The starting design is an antibody Fv that sits across a helix and several neighboring loops of its target, a hydrogenase maturation protease. All structures and effects on binding described here are computational predictions, not experimental measurements.

Target: MNVLIGVGNPYRRDDGVGPLVADQVARRGGNAVQSDGEPAGMLLAWENADLAIVVDAVVCEPSTPGRVHRTSVDELPLAGGAPSSHGLGIPEAVALGRALGRMPARLVVLAVEAADISLGTGLSPAVAAALPALVSQAMAELSGGRAFGPC

Starting design: VH: EVQLVQSGAEVKKPGASVKVSCKASGYTEDFYIIHWVRQAPGQGLEWIGGISSSGVNIKYRQKFQGRVTMTADTSTSTVYMELSSLRSEDTAVYYCARQDLLYVSDDWDGPRYVWGQGTLVTVSS VL: DVQVTQSPSSLSASVGDRVTITCRSSQSTYDIRNPYLLSWYLHKPGKAPQLLIYEASNRASGVPDRFSGSGSGTDFTLTISSLQPEDFATYYCMQSGYYTWTFGQGTKVEIK

Binder residues are marked HC (heavy chain) or LC (light chain) and numbered sequentially along each chain. CDR-H3 lies along the target's 119–124 loop, where HC Tyr103 and HC Ser105 form backbone hydrogen bonds with target Leu123. CDR-H1 and CDR-H2 meet the target helix bearing Leu20, Asp23 and Arg27, while the light chain covers target Asn9, Pro10 and Tyr11. Each step is compared with the working design, the highest-ranked sequence up to that point.

Step 1 makes the swap LC Asn34His in CDR-L1, where the asparagine has no lasting contact with the target. The variant ranks lower. It cannot be placed reliably on the target, and the contacts do not explain the loss.

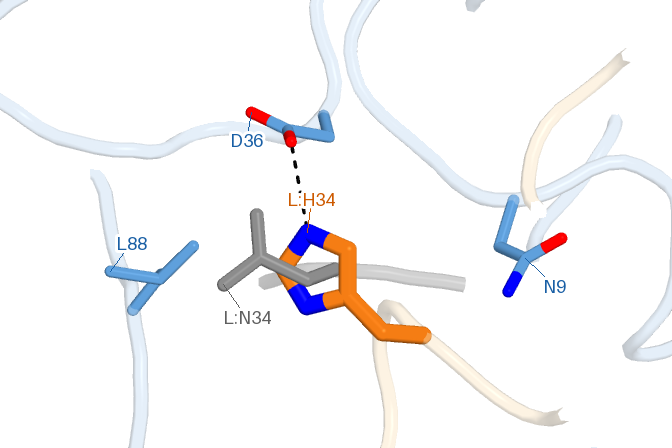
LC Asn34His with target Asn9, Asp36 and Leu88, showing the old side chain in gray, the new one in orange and target residues in blue. Only one of the repeated predictions is pictured each time, with dashes for its possible hydrogen bonds; only those that persist from model to model count as bonds in the text.

Step 2 pairs HC Phe31Asn with HC Ser52Glu. The CDR-H1 phenylalanine rests against target Leu20 and Asp23, and the CDR-H2 serine grazes that aspartate. The calculation disfavors the pair and yields no dependable pose. Losing aromatic cover over the leucine could be responsible, as could bringing a carboxylate near the aspartate.

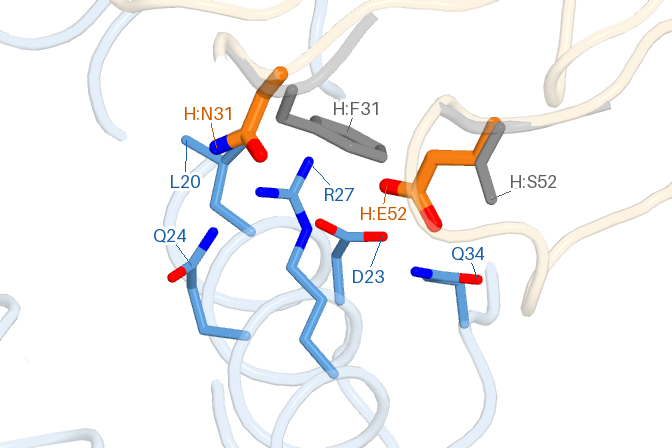
HC Phe31Asn and HC Ser52Glu, laid onto the earlier pose, with target Leu20, Asp23 and Arg27.

Step 3 combines HC Asp30Arg and HC Ser54Asp. The aspartate's backbone hydrogen-bonds to target Arg27, while the serine lies against that arginine and bonds to target Asp23. This variant scores below the working design. Its placement is uncertain, but either swap may bring like charges together along the target helix.

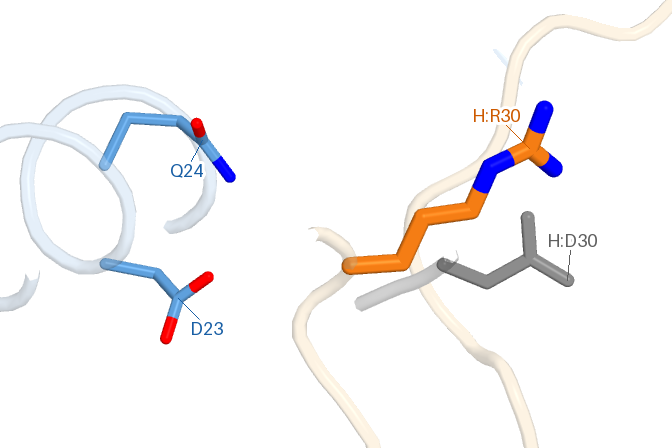
HC Asp30Arg with target Asp23 and Gln24.

Step 4 tries HC Leu101Val in CDR-H3, where the leucine lightly brushes target Pro10, Thr121 and Gly122. The swap is expected to reduce affinity. No trustworthy pose emerges, though a shorter, β-branched side chain might reach the target less well or strain the loop.

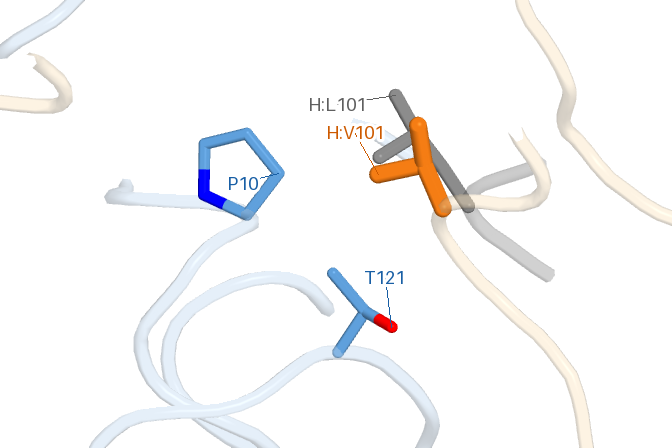
HC Leu101Val with target Pro10 and Thr121.

Step 5 replaces the same leucine through HC Leu101Trp and adds HC Asp106Phe, at a residue in marginal contact with target Arg13 and Pro125. The pair comes out behind in the prediction. The new contacts are unresolved; either ring may be too bulky for its place in CDR-H3.

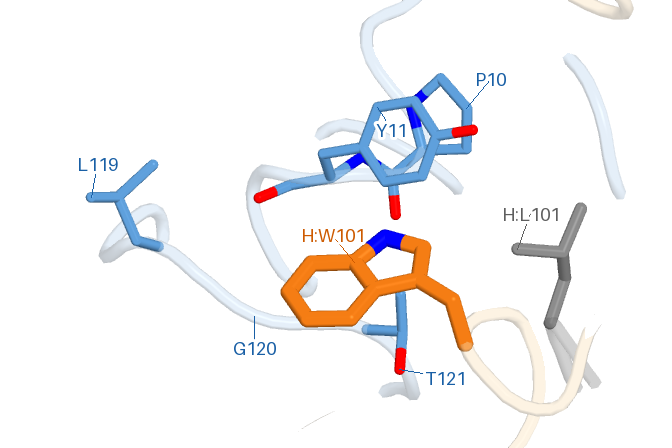
HC Leu101Trp, laid onto the earlier pose, with target Pro10, Tyr11 and Thr121.

Step 6 introduces HC Tyr103Trp and HC Ser105Gly. Both original residues pair with the backbone of target Leu123. The tyrosine also lies over target Thr121 and Gly122, hydrogen-bonding to the threonine, and the serine's backbone bonds to target Arg13. The variant ranks lower and has no well-defined pose. Tryptophan may not reproduce the tyrosine's hydrogen bonds, and glycine could loosen the paired backbone.

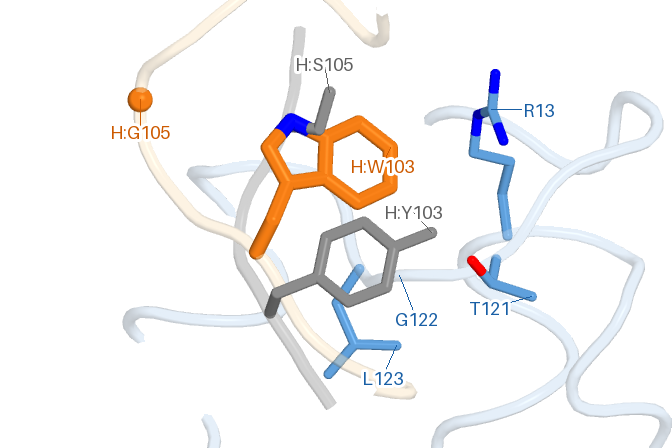
HC Tyr103Trp and HC Ser105Gly with target Arg13, Thr121, Gly122 and Leu123.

Step 7 joins HC Ser105Leu, at that backbone-bonded serine, to LC Pro35Asn, at a CDR-L1 proline resting on target Asn9. Together they are disfavored by the calculation. The model leaves the complex uncertain. Removing proline might make CDR-L1 more flexible, or leucine might suit the charged surroundings poorly.

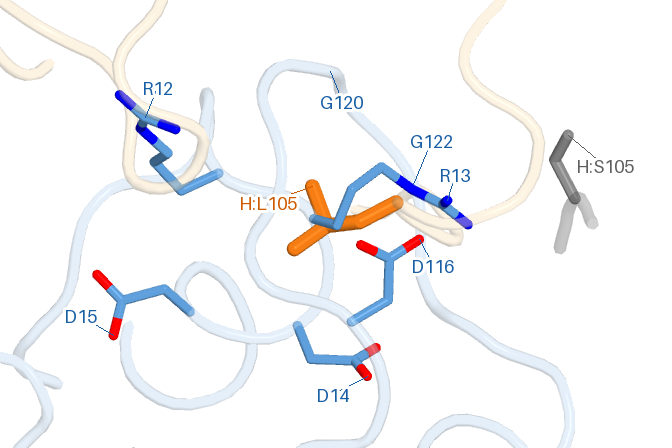
HC Ser105Leu, laid onto the earlier pose, with target Arg13, Asp116 and Gly122.

Step 8 tests HC Leu102Pro, where the leucine sits against target Leu20 and Leu123. The result scores below the working design, with no reliable binding geometry. Proline probably gives up hydrophobic reach while restricting the CDR-H3 backbone.

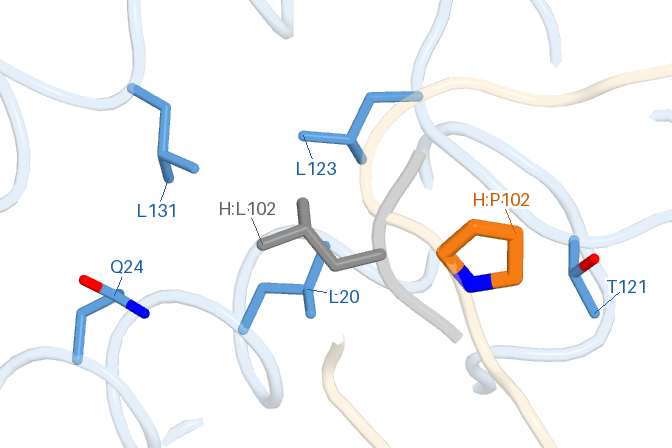
HC Leu102Pro with target Leu20, Leu123 and Leu131.

Step 9 makes HC Gln99Thr and LC Glu55Val. The glutamine hydrogen-bonds to target Tyr11, and the CDR-L2 glutamate skims target Leu119 and Gly120. Predicted affinity falls, so the starting sequence remains the working design. The new contacts cannot be assigned. Threonine may be too short to reach the tyrosine, although the lost glutamate could also matter.

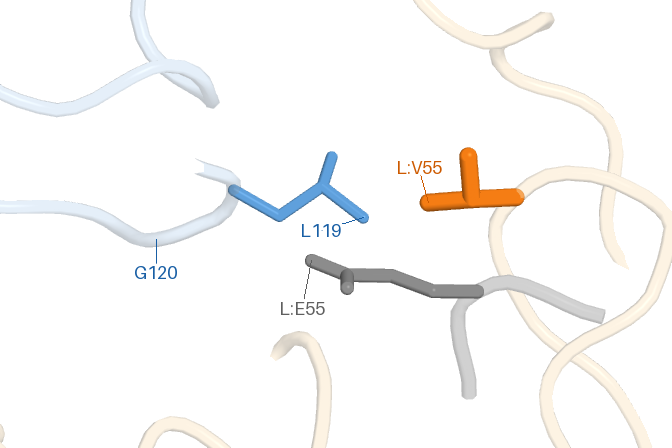
LC Glu55Val with target Leu119 and Gly120.

Step 10 combines HC Ser105Tyr and LC Tyr98Trp. The serine bonds to target Arg13 and Leu123 through its backbone, and the CDR-L3 tyrosine leans on target Pro10. The pair is favored by the calculation and enters the working design. HC Tyr105 keeps the backbone pairing, contacts target Arg13, Asp116, Gly122, Leu123 and Ser124, and hydrogen-bonds to the aspartate. LC Trp98 spreads over target Asn9, Pro10, Pro19 and Asp36. Elsewhere, LC Glu55 gains a salt bridge to target Arg13, and LC Arg33 a backbone hydrogen bond to target Asn9. Both larger rings plausibly cover unused surface, but their contributions cannot be separated.

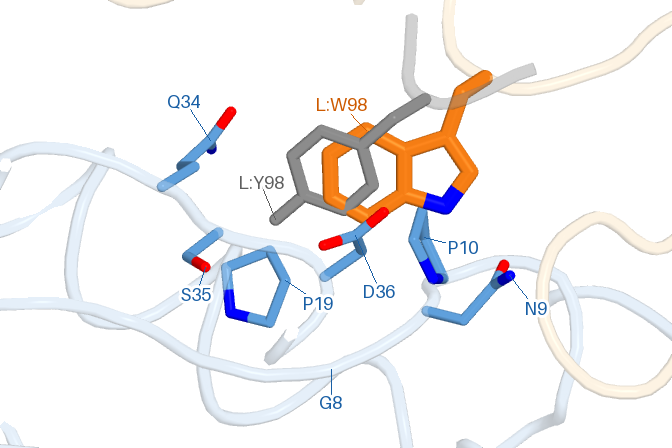
LC Tyr98Trp with target Asn9, Pro10, Pro19 and Asp36.

Step 11 introduces HC Leu101Arg and LC Ser96Asp. In the working design, the leucine now sits against target Pro10 and Thr121, and the serine against target Tyr11. The variant ranks far lower and cannot be positioned with confidence. Burying either charge against these uncharged residues is likely to be costly.

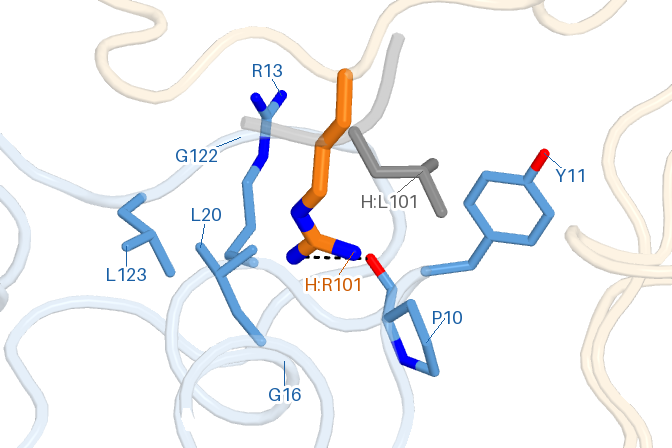
HC Leu101Arg with target Pro10, Tyr11 and Arg13.

Step 12 tries HC Val104Phe, at a valine resting on target Pro125. It comes out behind in the prediction. The phenylalanine finds no stable contact, and neighboring HC Tyr105 loses its packing against target Asp116 and its backbone bond to target Leu123. The ring seems to disturb this stretch of CDR-H3.

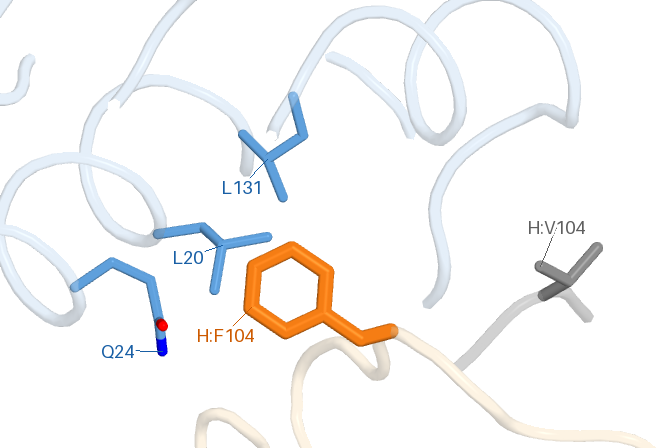
HC Val104Phe, with the old binder laid onto the new pose, and target Leu20, Gln24 and Leu131.

Step 13 pairs HC Ser54Asn with HC Tyr105Thr. The serine hydrogen-bonds to target Asp23, while the tyrosine spans target Arg13, Asp116 and residues 122–124. These swaps are expected to reduce affinity sharply. No dependable pose results. Threonine presumably lacks the ring's coverage and reach, and asparagine may also upset the bond to the helix.

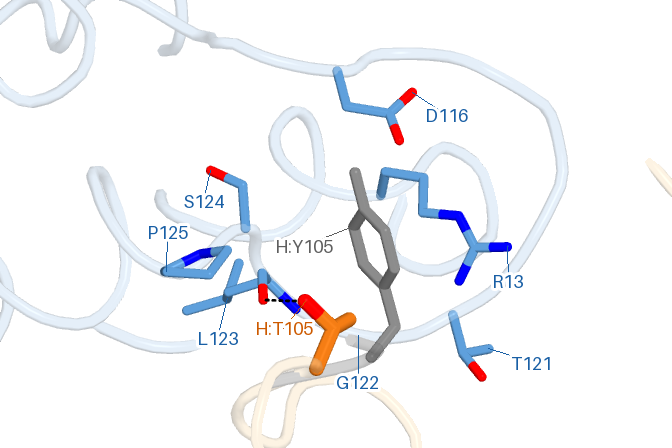
HC Tyr105Thr with target Arg13, Asp116, Leu123 and Ser124.

Step 14 makes the adjacent swaps HC Leu101Thr and HC Leu102Phe. The first leucine contacts target Pro10 and Thr121, the second target Leu20. The pair scores below the working design, and its placement is unresolved. A penalty from the short, β-branched threonine would echo the valine of step 4, but neither swap is isolated here.

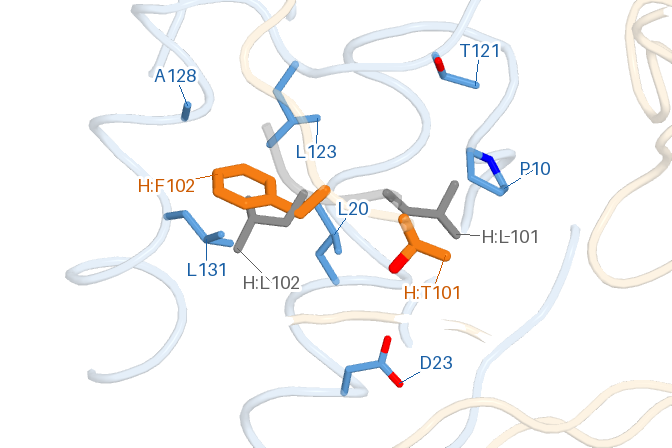
HC Leu101Thr and HC Leu102Phe with target Pro10, Leu20, Thr121 and Leu123.

Step 15 tests LC Tyr36Thr in CDR-L1, where the tyrosine only grazes target Leu119. The swap ranks higher and is carried forward. Threonine itself makes just glancing contact with target Tyr11 and Leu119. Nearby, LC Asp31 gains a backbone hydrogen bond to target Arg12 as LC Arg33 loses its bond to target Asn9. The benefit may therefore be indirect, with a smaller side chain letting the loop settle differently.

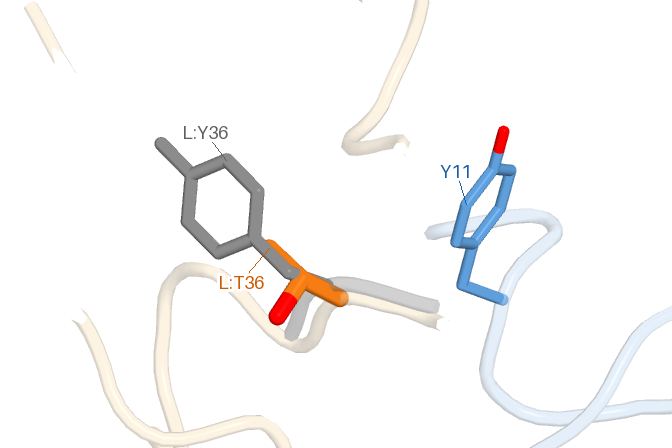
LC Tyr36Thr with target Tyr11.

Step 16 combines HC Leu102Phe and LC Tyr30Ser. The leucine here touches target Leu20 and Leu131, and the CDR-L1 tyrosine lies on target Leu119. The variant comes out far ahead in the prediction, and both swaps are kept. HC Phe102 fits against target Pro10, Gly16 and Leu20, whereas LC Ser30 merely brushes target Arg12. Along the helix, HC Glu29 gains a backbone bond to target Arg27, and HC Val56 meets target Asp23 and Ala26. The ring may fill a nonpolar recess, but it cannot take sole credit. Compared with step 14, this variant both retains HC Leu101 and has a different CDR-L1.

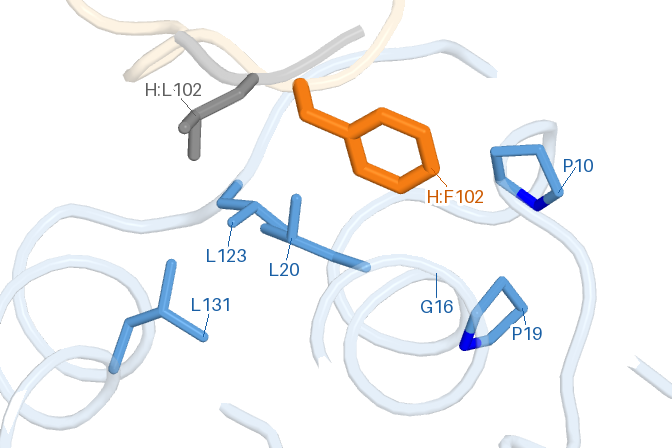
HC Leu102Phe with target Pro10, Gly16 and Leu20.

Step 17 introduces HC Ser54Asp and HC Phe102Pro. The serine bonds to target Asp23 and lies against target Arg27, and the phenylalanine covers target Pro10, Gly16 and Leu20. The calculation strongly disfavors the pair, leaving the working design unchanged. The binder shifts: HC Asp54 meets target Val33 and the backbone of target Gln34, and HC Pro102 rests on target Pro10 and Thr121. Although other contacts form, HC Thr28 and HC Glu29 lose their backbone bonds to the helix. Repulsion from target Asp23 and a constrained CDR-H3 are plausible causes, consistent with steps 3 and 8.

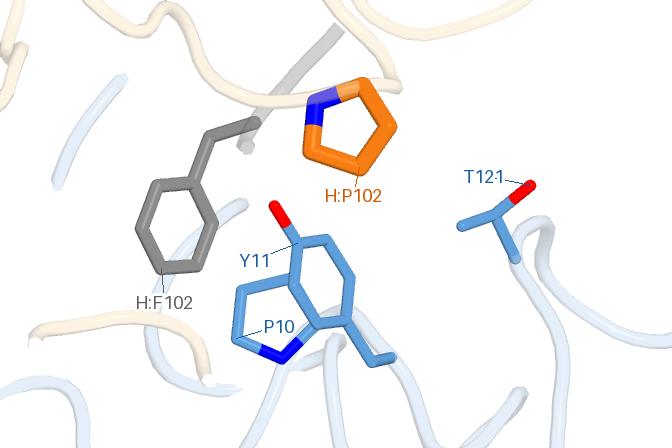
HC Phe102Pro, with the old binder laid onto the new pose, and target Pro10, Tyr11 and Thr121.

The best design overall is that of step 16, carrying HC Leu102Phe, HC Ser105Tyr, LC Tyr30Ser, LC Tyr36Thr and LC Tyr98Trp. It ranks far above the start, and its interface is predicted with confidence.

Final design: VH: EVQLVQSGAEVKKPGASVKVSCKASGYTEDFYIIHWVRQAPGQGLEWIGGISSSGVNIKYRQKFQGRVTMTADTSTSTVYMELSSLRSEDTAVYYCARQDLFYVYDDWDGPRYVWGQGTLVTVSS VL: DVQVTQSPSSLSASVGDRVTITCRSSQSTSDIRNPTLLSWYLHKPGKAPQLLIYEASNRASGVPDRFSGSGSGTDFTLTISSLQPEDFATYYCMQSGWYTWTFGQGTKVEIK

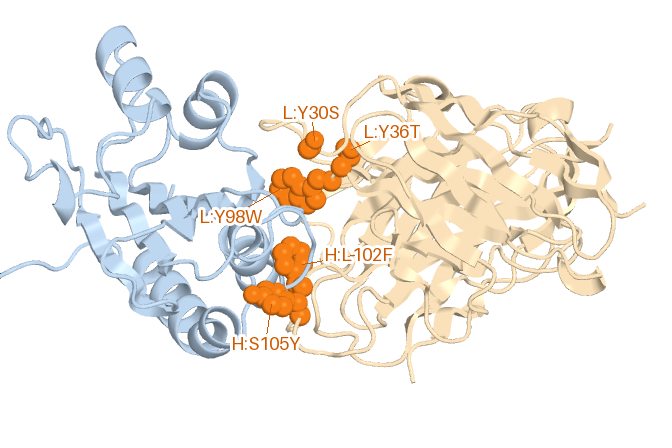
The whole final complex, with the target in pale blue, the binder in pale orange and side chains that differ from the start as orange spheres.

Against this target, the predictions favor a CDR-H3 that pairs its backbone with target Gly122 and Leu123 and carries well-fitted hydrophobic or aromatic side chains. These are HC Leu101 by target Pro10 and Tyr11, HC Phe102 toward target Leu20, HC Tyr103 on target Thr121, a compact HC Val104 on target Pro125, and HC Tyr105 reaching target Asp116. In the light chain, they favor the broad ring of LC Trp98 over target Pro10 and Pro19, with small polar residues at LC 30 and LC 36. Of the retained swaps, only LC Tyr36Thr is tested alone, so the others are supported as pairs.

The favored designs also keep HC Phe31 and a small, neutral HC Ser54 against target Asp23, CDR-H1 backbone bonds to target Arg27, and the hydrogen bond from HC Gln99 to target Tyr11. Single swaps argue against valine at HC 101, proline at HC 102, a bulky ring at HC 104 and histidine at LC 34. With less certainty, the paired swaps suggest avoiding acidic residues near target Asp23 and new charges against target Pro10 and Tyr11.